Refining a nanobody against FeoA

A histidine on a strand of FeoA, followed closely by a proline-bearing loop, is the landmark of this binding site. The target is the Fe2+ transport system protein FeoA from Azospirillaceae, and the binder is a nanobody (VHH). Nothing here is measured: the structures are models, and each binding verdict is a prediction drawn from the modeled interface.

Target sequence: MKLSTLRRGQQARIHQINASDSLTRKLLEMGLEEGMDVTLLHEGPIARDPIAIRIAGDRVIALRRRDADAIHLSPLS

Starting nanobody: EVQLVESGGGLVQPGGSLRLSCAASGYTSSIYMMGWYRQAPGKGREFVAAIFIDGGTAYADSVKGRFTISRDNSKNTVYLQMNSLRAEDTAVYYCAAILRLNLGDRYWGQGTQVTVSS

Folding the sequences together gives this model.
């Protein structure tokens, strides 16, 4: 599933980032890496954009929904 | 340039309460998120609470039910009401903000010390 489809309060694990080189570098600079657990905290009031996620339990970042489409998740099993 | 100024820290006994304030100025677009992080000695900075542009809130599990984040009508000052304080809440509390039109940048205040000790 994609990060853009995660529901509020739902948790999953980043499986793969499938993005352009520039978006991948931006996401890495924000601290987002494959293998991290993520939780959706908030969706913006207009077009459910942007989104806010908690990563690694300790950090909150915000992304445009369009950028979140490039991030593929696996369920926590 | 964005400036965040915290206030309200201090020394309090276990079970007590404090209210922190953070005033924002200098922002060039509306604020998507304002919130609080804390850092205890020898530990990393951890998320505490956030309030979003539409009034939605989020809390760390360790503070849920004890801390309440709120914002004044102007939306440039946020408050953290901290009740039922414990020794483990001792930390420097930092205000943070994310602007709507530049999501990659996060702004930090200078921090305010909260000490819970008997």
């Amino acid at each position: 599933m994609k990060l853009s489809t995660l529901r509020r309060g739902q948790q999953a694990r980043i499986h793969q980032i499938n993005a352009s080189d520039s978006l991948t570098r931006k996401l890495l600079e924000m601290g987002l890496e494959e293998g991290m657990d993520v939780t959706l905290l908030h969706e913006g009031p207009i077009a459910r954009d942007p989104i806010a996620i908690r990563i690694a339990g300790d950090r909150v970042i915000a992304l445009r929904r369009r950028d979140a489409d490039a991030i593929h998740l696996s369920p926590l099993s | 340039e964005v400036q965040l100024v915290e206030s309200g820290g201090g020394l309090v006994q276990p079970g007590g309460s404090l209210r922190l304030s953070c005033a924002a100025s200098g922002y060039t677009s509306s604020i998507y998120m304002m919130g609080w992080y804390r850092q205890a000695p020898g530990k990393g900075r951890e998320f505490v609470a956030a309030i979003f542009i539409d009034g939605g809130t989020a809390y760390a599990d360790s503070v849920k039910g004890r801390f309440t984040i709120s914002r004044d009508n102007s939306k440039n000052t946020v408050y953290l009401q901290m009740n039922s304080l414990r020794a483990e809440d001792t930390a420097v509390y930092y205000c943070a903000a994310i602007l709507r039109l530049n999501l990659g940048d996060r702004y930090w205040g200078q921090g305010t010390q909260v000490t819970v000790s008997s």

Residues are numbered sequentially along each chain, without an antibody numbering scheme. Initially, the nanobody's Tyr32 in CDR1 and Phe52 and Asp54 in CDR2 surround FeoA's His42. Framework residues Tyr37 and Phe47 hydrogen bond to the backbone of FeoA's Val60 and Asp58, respectively, and CDR3 lies against FeoA's Ala62. Every replacement is in the nanobody, and each mutant is compared with the parent sequence, the leading design at that point.

1. What happens with threonine in place of Tyr32 and aspartate in place of Phe52? Result: Predicted binding is weaker. Tyr32 hydrogen bonds to FeoA's His42 and lies against its Pro50, Ala52 and Ala62, while Phe52 touches the target's His42 and Ala52. Without these rings the nanobody adopts another pose, where Asp52 forms a salt bridge with FeoA's Arg25 but sits near the like-charged Asp21, which Thr32 only grazes. The parent stays.

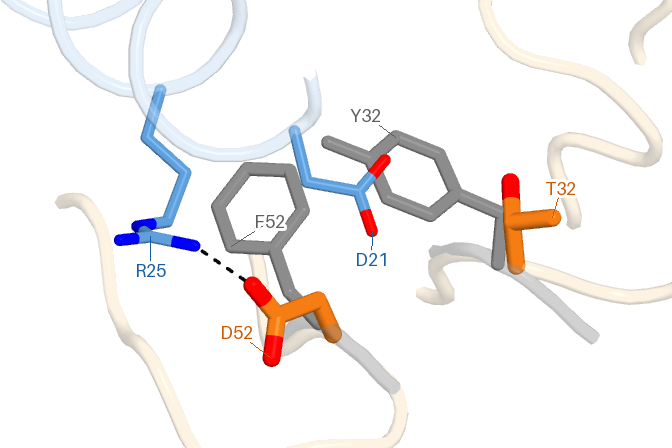
Thr32 and Asp52 near FeoA's Asp21 and Arg25, with the old binder laid onto the new pose; close-ups show old side chains gray, new ones orange and target residues blue. The close-ups each come from a single predicted structure, whose polar contacts are dashed; the text follows the consensus of the predictions, so the two can differ.

2. How does tryptophan in place of Phe52 fare, together with asparagine in place of CDR3's Leu103? Result: The mutant is predicted to bind much worse and has no reliable pose. Leu103 covers FeoA's Pro50, Ala62, Leu63 and Arg64, a largely nonpolar patch that may suit an amide poorly. The larger ring at 52 could also contribute.

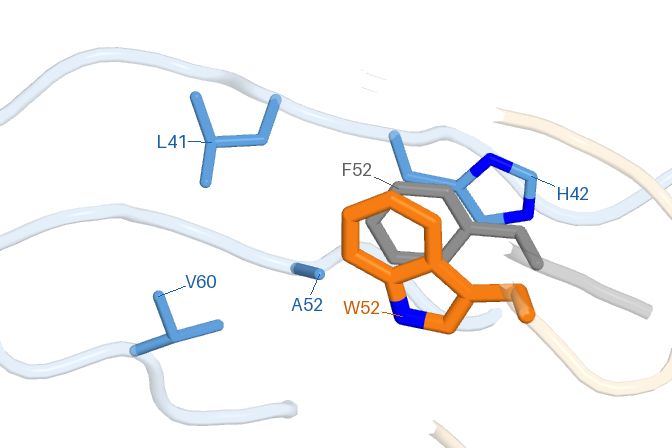
Tryptophan in place of Phe52, with FeoA's Leu41, His42, Ala52 and Val60.

3. What about valine in place of Leu103 and phenylalanine in place of Gly104? Result: Predicted binding is stronger. Val103 retains leucine's partners. Gly104 hardly reaches FeoA's Met30, whereas Phe104 settles against the target's helical Leu23, Lys26 and Met30, and Tyr32 gains contact with FeoA's Ile51. Covering more nonpolar surface is a plausible explanation, though neither replacement is tested alone. Both enter the parent sequence.

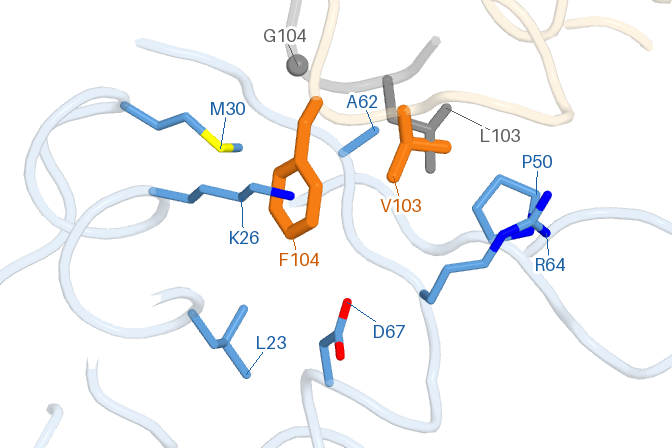
Val103 and Phe104 among FeoA's Leu23, Lys26, Met30, Pro50, Ala62 and Arg64.

4. What follows from tryptophan in place of CDR2's Ile53 and tyrosine in place of CDR3's Leu101? Result: This mutant comes out behind in the prediction. Trp53 keeps isoleucine's contact with FeoA's Pro45, adds Gly44 and hydrogen bonds to the Glu43 backbone. Position 101 still only skims FeoA's Arg64. Tyr32 gains contacts along the target's His42 to Gly44 but leaves Ala62, and the backbone bonds from Phe47 to FeoA's Asp58 and from Arg100 to FeoA's Arg64 disappear. Local gains seem to cost anchoring elsewhere.

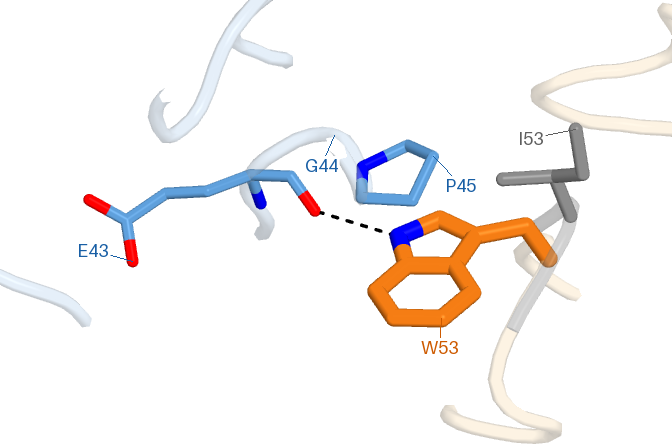
Tryptophan in place of Ile53, beside FeoA's Glu43, Gly44 and Pro45.

5. How does the parent respond to arginine in place of Tyr32 and aspartate in place of CDR2's Ala58? Result: The mutant is expected to be a far weaker binder, and the model cannot place it with confidence. Arginine brings charge to tyrosine's mostly nonpolar seat, while aspartate adds charge where alanine lightly touches FeoA's Leu41 and Arg54. Their effects cannot be separated.

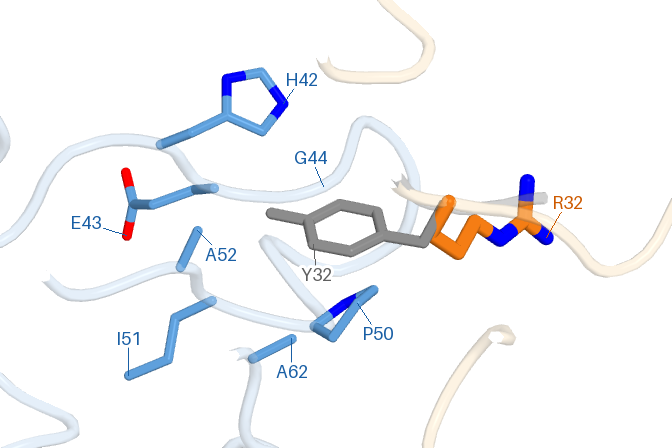
Arginine in place of Tyr32, with FeoA's His42, Pro50, Ile51, Ala52 and Ala62.

6. What is the effect of phenylalanine in place of Tyr32 and lysine in place of CDR3's Arg106? Result: It is predicted to bind worse. Phe32 keeps the nonpolar contacts but, lacking a hydroxyl, loses the hydrogen bond to FeoA's His42, and no longer touches that residue. Lys106 preserves arginine's bond to the target's Val60 backbone, while Phe104 slips off FeoA's Leu23. The missing hydroxyl is a likely contributor.

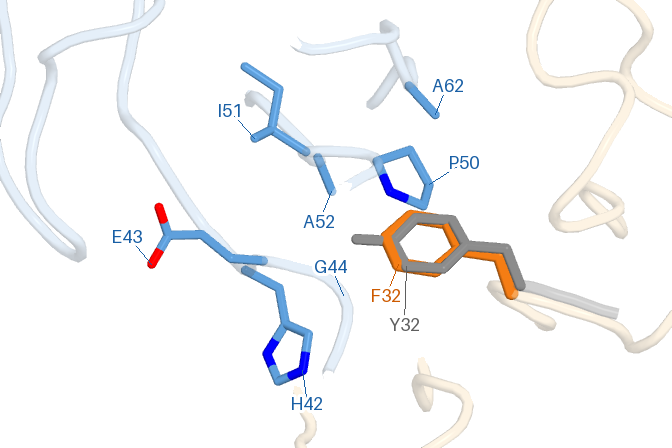
Phenylalanine in place of Tyr32, near FeoA's His42, Pro50, Ile51, Ala52 and Ala62.

7. What do arginine in place of Phe104 and methionine in place of Arg106 do? Result: Predicted binding is much weaker. Arg104 abandons the target's helical patch and lies against FeoA's Arg59, bringing positive charges together. Met106 touches FeoA's Val60 without the former hydrogen bond. Phe47 gains the target's Arg54, and Tyr32 loses its Ile51. Lost nonpolar contact and charge repulsion could explain the drop.

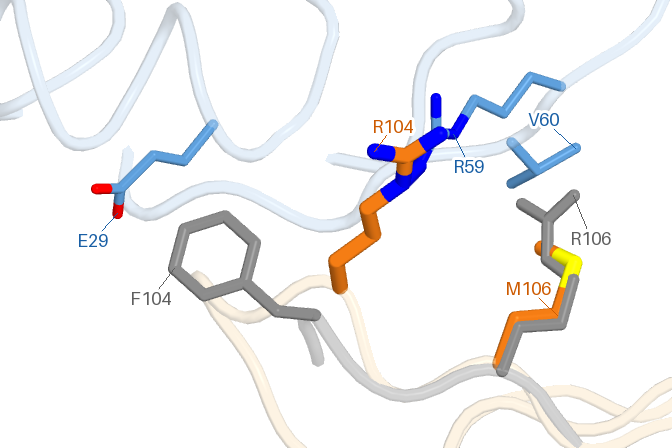
Arg104 and Met106 with FeoA's Glu29, Arg59 and Val60, the old binder laid onto the new pose.

8. How does leucine in place of Tyr32 perform alongside aspartate in place of Leu101? Result: The pair comes out far behind in the prediction, without a dependable pose. Leucine is nonpolar but offers neither a flat ring nor a hydrogen bond to FeoA's His42. Since Leu101 makes so little contact, suspicion falls mainly on position 32.

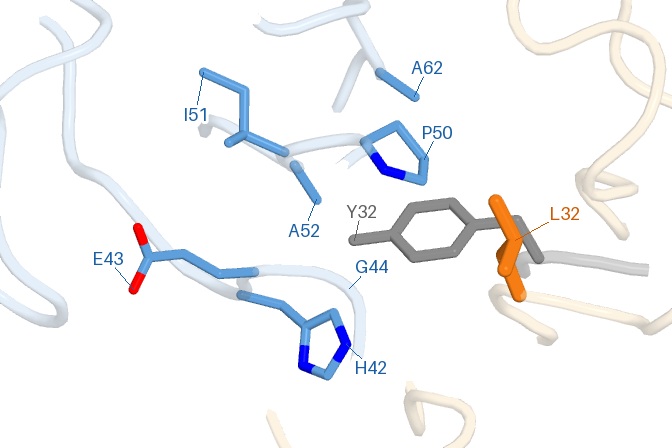
Leucine in place of Tyr32, with FeoA's His42, Pro50, Ala52 and Ala62.

9. What comes of tryptophan in place of Tyr32 and leucine in place of Phe52? Result: A much weaker binder is expected, and its placement is uncertain. Both original rings lie against FeoA's His42 and Ala52. Enlarging one and removing the other preserves hydrophobic character, so shape may matter here too.

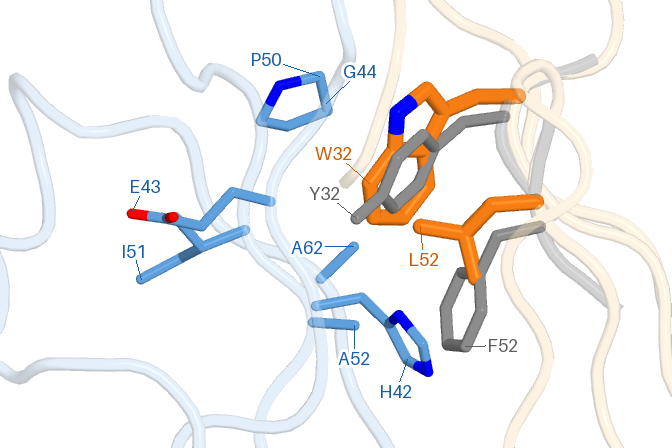
Trp32 and Leu52 with FeoA's His42, Pro50, Ile51, Ala52 and Ala62.

10. What happens with aspartate in place of Phe52 and leucine in place of Ile53? Result: The mutant is predicted to bind far worse, with no trustworthy pose. Leucine is a modest change to the residue touching FeoA's Pro45. Aspartate is more drastic, exchanging the ring against the target's His42 and Ala52 for a small charged group, and is the likelier cause.

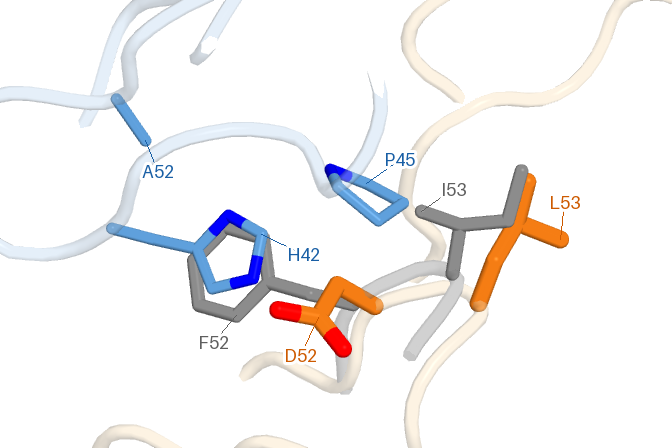
Asp52 and Leu53 with FeoA's His42, Pro45 and Ala52, the mutant laid onto the earlier design's pose.

11. How about asparagine in place of CDR2's Gly56 and glutamate in place of Leu101? Result: This pair comes out ahead in the prediction. Gly56 has no lasting target contact, but Asn56 reaches FeoA's His42. Glu101, like leucine, only brushes FeoA's Arg64, so any charge attraction is conjecture. Tyr32 loses the target's Ile51 and Phe104 its Leu23, leaving the added histidine contact as a possible explanation. Both replacements are carried forward.

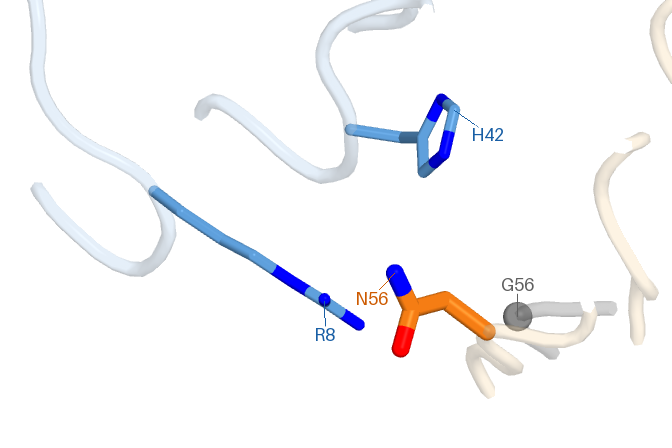
Asparagine in place of Gly56, with FeoA's Arg8 and His42.

12. What is the outcome with glutamate in place of Asp54 and glycine in place of Phe104? Result: Predicted binding is weaker. The longer Glu54 still hydrogen bonds to FeoA's His42 but rests against Pro45 instead of the histidine. Gly104 scarcely meets the target's Lys26 and Met30, which the ring covers in the parent. Uncovering that patch probably contributes.

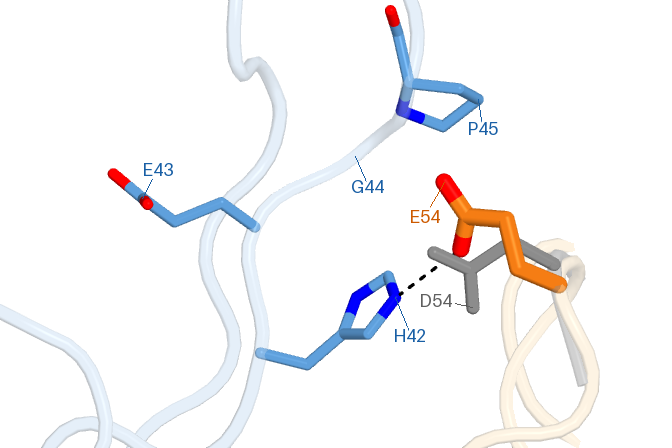
Glutamate in place of Asp54, beside FeoA's His42, Glu43, Gly44 and Pro45.

13. What do phenylalanine in place of CDR1's Met33 and phenylalanine in place of Arg106 bring? Result: The mutant is expected to be a weaker binder. Phe33 makes fuller contact with FeoA's Val60 than methionine does, while Phe106 only grazes Val60 and gives up arginine's hydrogen bond to its backbone. This exchange alone does not reveal which replacement is responsible.

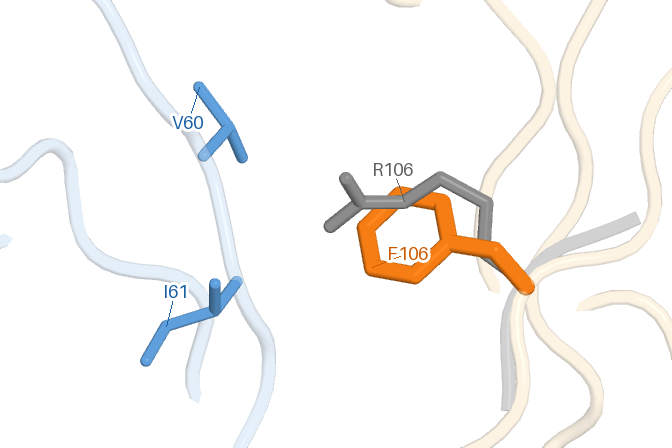
Phenylalanine in place of Arg106, near FeoA's Val60 and Ile61.

14. How does tryptophan in place of Phe52 fare with asparagine in place of Phe104? Result: It comes out far behind in the prediction. Trp52 adds FeoA's Leu41 to its partners, and Asn104 stays against the helix, hydrogen bonding to the target's Lys26 and Ala62 backbone. However, Tyr32 loses FeoA's Ala62, Asn56 loses His42, and framework Glu46 approaches the target's like-charged Asp58. The new bonds apparently cannot offset these shifts and the loss of the ring at 104.

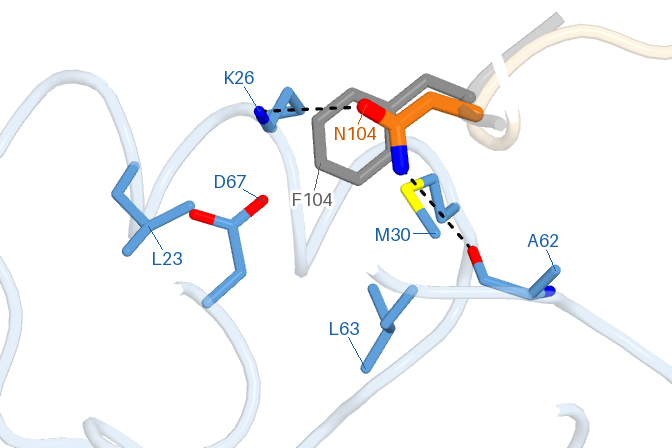
Asparagine in place of Phe104, among FeoA's Leu23, Lys26, Met30, Ala62 and Leu63.

15. What follows from leucine in place of Tyr32 and methionine in place of Ile53? Result: Predicted binding is far weaker, and no convincing pose emerges. In this parent, Tyr32 hydrogen bonds to both FeoA's His42 and its Pro50 backbone, which leucine's side chain cannot do. The similar outcome in mutant 8 points to Leu32, although methionine may also disturb the contact with FeoA's Pro45.

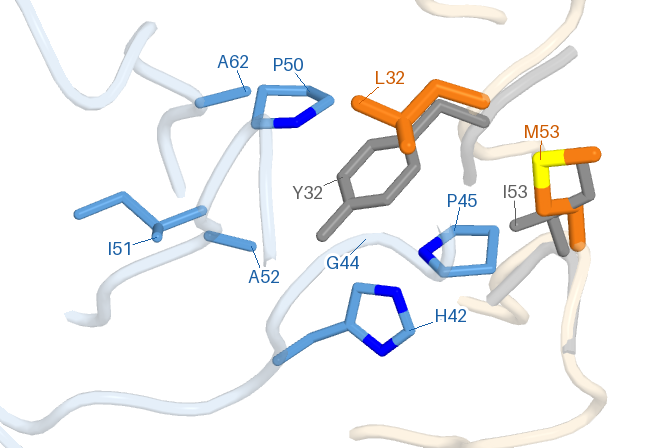
Leu32 and Met53 with FeoA's His42, Gly44, Pro45, Pro50 and Ala62.

16. What is the effect of glutamate in place of Tyr32 and asparagine in place of Arg106? Result: The mutant is predicted to bind much worse. Glu32 keeps a hydrogen bond to FeoA's His42 but loses Ala52, Ala62 and the Pro50 backbone bond. Asn106 has no consistent partner. Although Phe52 gains the target's Leu41, both Asp54 and Asn56 part from the histidine. Hydrogen bonding without the ring seems insufficient at 32.

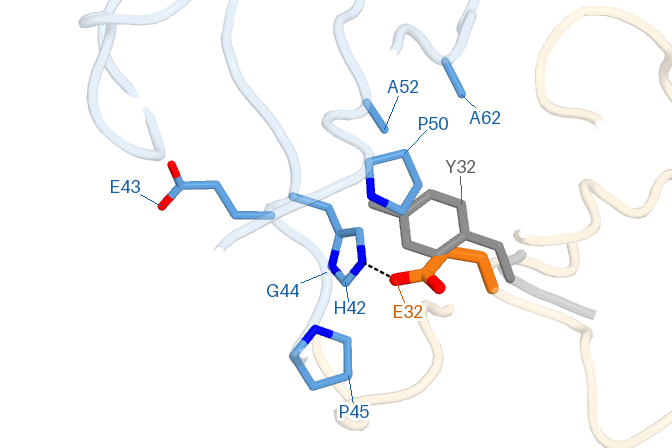
Glutamate in place of Tyr32, with FeoA's His42, Pro50, Ala52 and Ala62.

17. What about glutamate in place of Asp54 and glycine in place of Glu101? Result: A weaker binder is expected. Glu54 retains the bond and contact with FeoA's His42 and adds Pro45, while position 101 remains at the fringe of the target's Arg64. The contacts do not explain the decline.

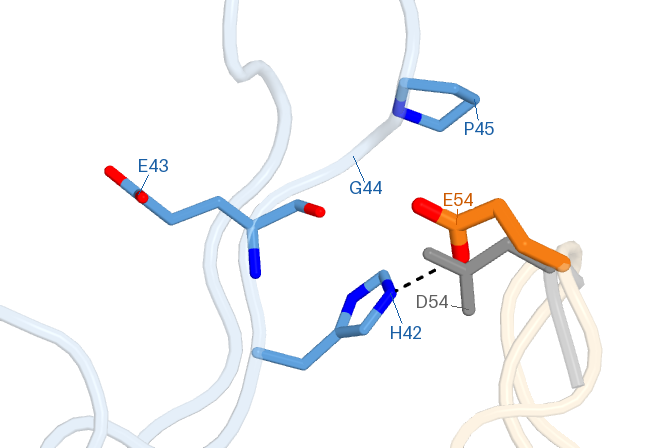
Glutamate in place of Asp54, near FeoA's His42, Glu43, Gly44 and Pro45.

18. What happens with leucine in place of CDR3's Arg100 and methionine in place of Arg106? Result: The mutant is predicted to bind better, and both replacements are kept. Leu100 preserves the backbone bond to FeoA's Arg64 and adds contact with Pro50, while Phe104 gains the target's Leu23 and Leu63. Met106 gives up the bond to FeoA's Val60, which therefore appears dispensable here. Fuller nonpolar contact and less positive charge near the target's arginines may both help. Met106 also occurs in mutant 7, suggesting that Arg104 is the larger problem there.

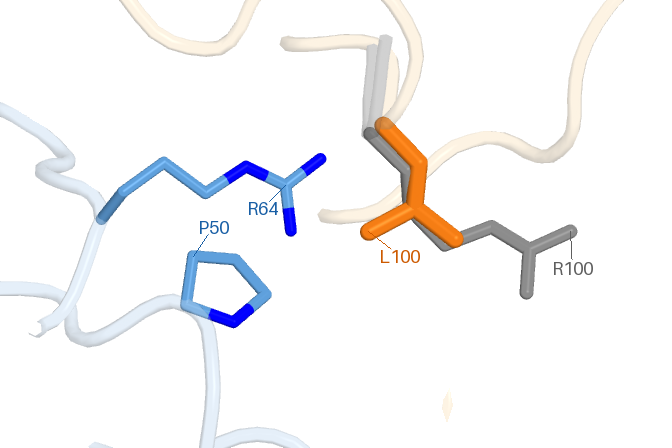
Leucine in place of Arg100, beside FeoA's Pro50 and Arg64.

The best design overall is mutant 18, carrying Asn56, Leu100, Glu101, Val103, Phe104 and Met106. It is predicted to bind far better than the starting nanobody, and its interface is modeled with confidence.

Final sequence: EVQLVESGGGLVQPGGSLRLSCAASGYTSSIYMMGWYRQAPGKGREFVAAIFIDGNTAYADSVKGRFTISRDNSKNTVYLQMNSLRAEDTAVYYCAAILLENVFDMYWGQGTQVTVSS

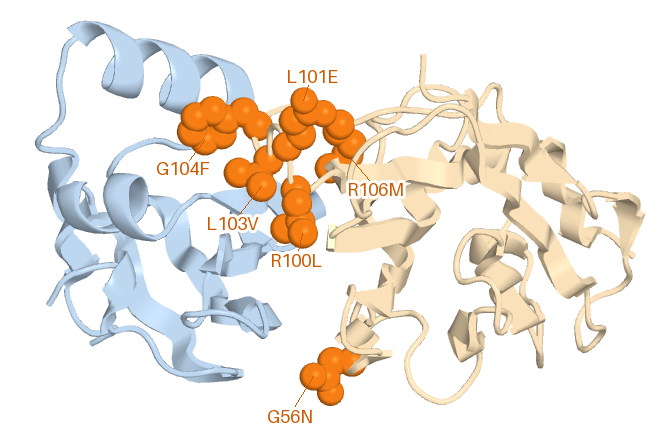
The final complex, with FeoA pale blue, the nanobody pale orange and side chains that differ from the start as orange spheres.

What does FeoA want from a binder? Because the replacements come in pairs, preferences at single positions remain inferences. Around the target's His42, the predictions favor tyrosine at nanobody position 32 for both ring and hydroxyl, phenylalanine at 52, aspartate over glutamate at 54, and asparagine at 56. Ile53 supports this cluster against FeoA's Pro45, and Tyr37 and Phe47 anchor the framework to the target's backbone.

In CDR3, the predictions favor nonpolar side chains: Ile98 against FeoA's Ala62, Leu100 and Val103 against its Pro50, and Phe104 over its Leu23, Lys26, Met30 and Leu63. Positions 101 and 106 make little contact in the final model, where glutamate and methionine serve. The predictions disfavor every tested substitute for Tyr32, Phe52 or Ile53, a polar residue at 103, a charged, polar or absent side chain at 104, and bulk that adds local contacts while displacing established ones.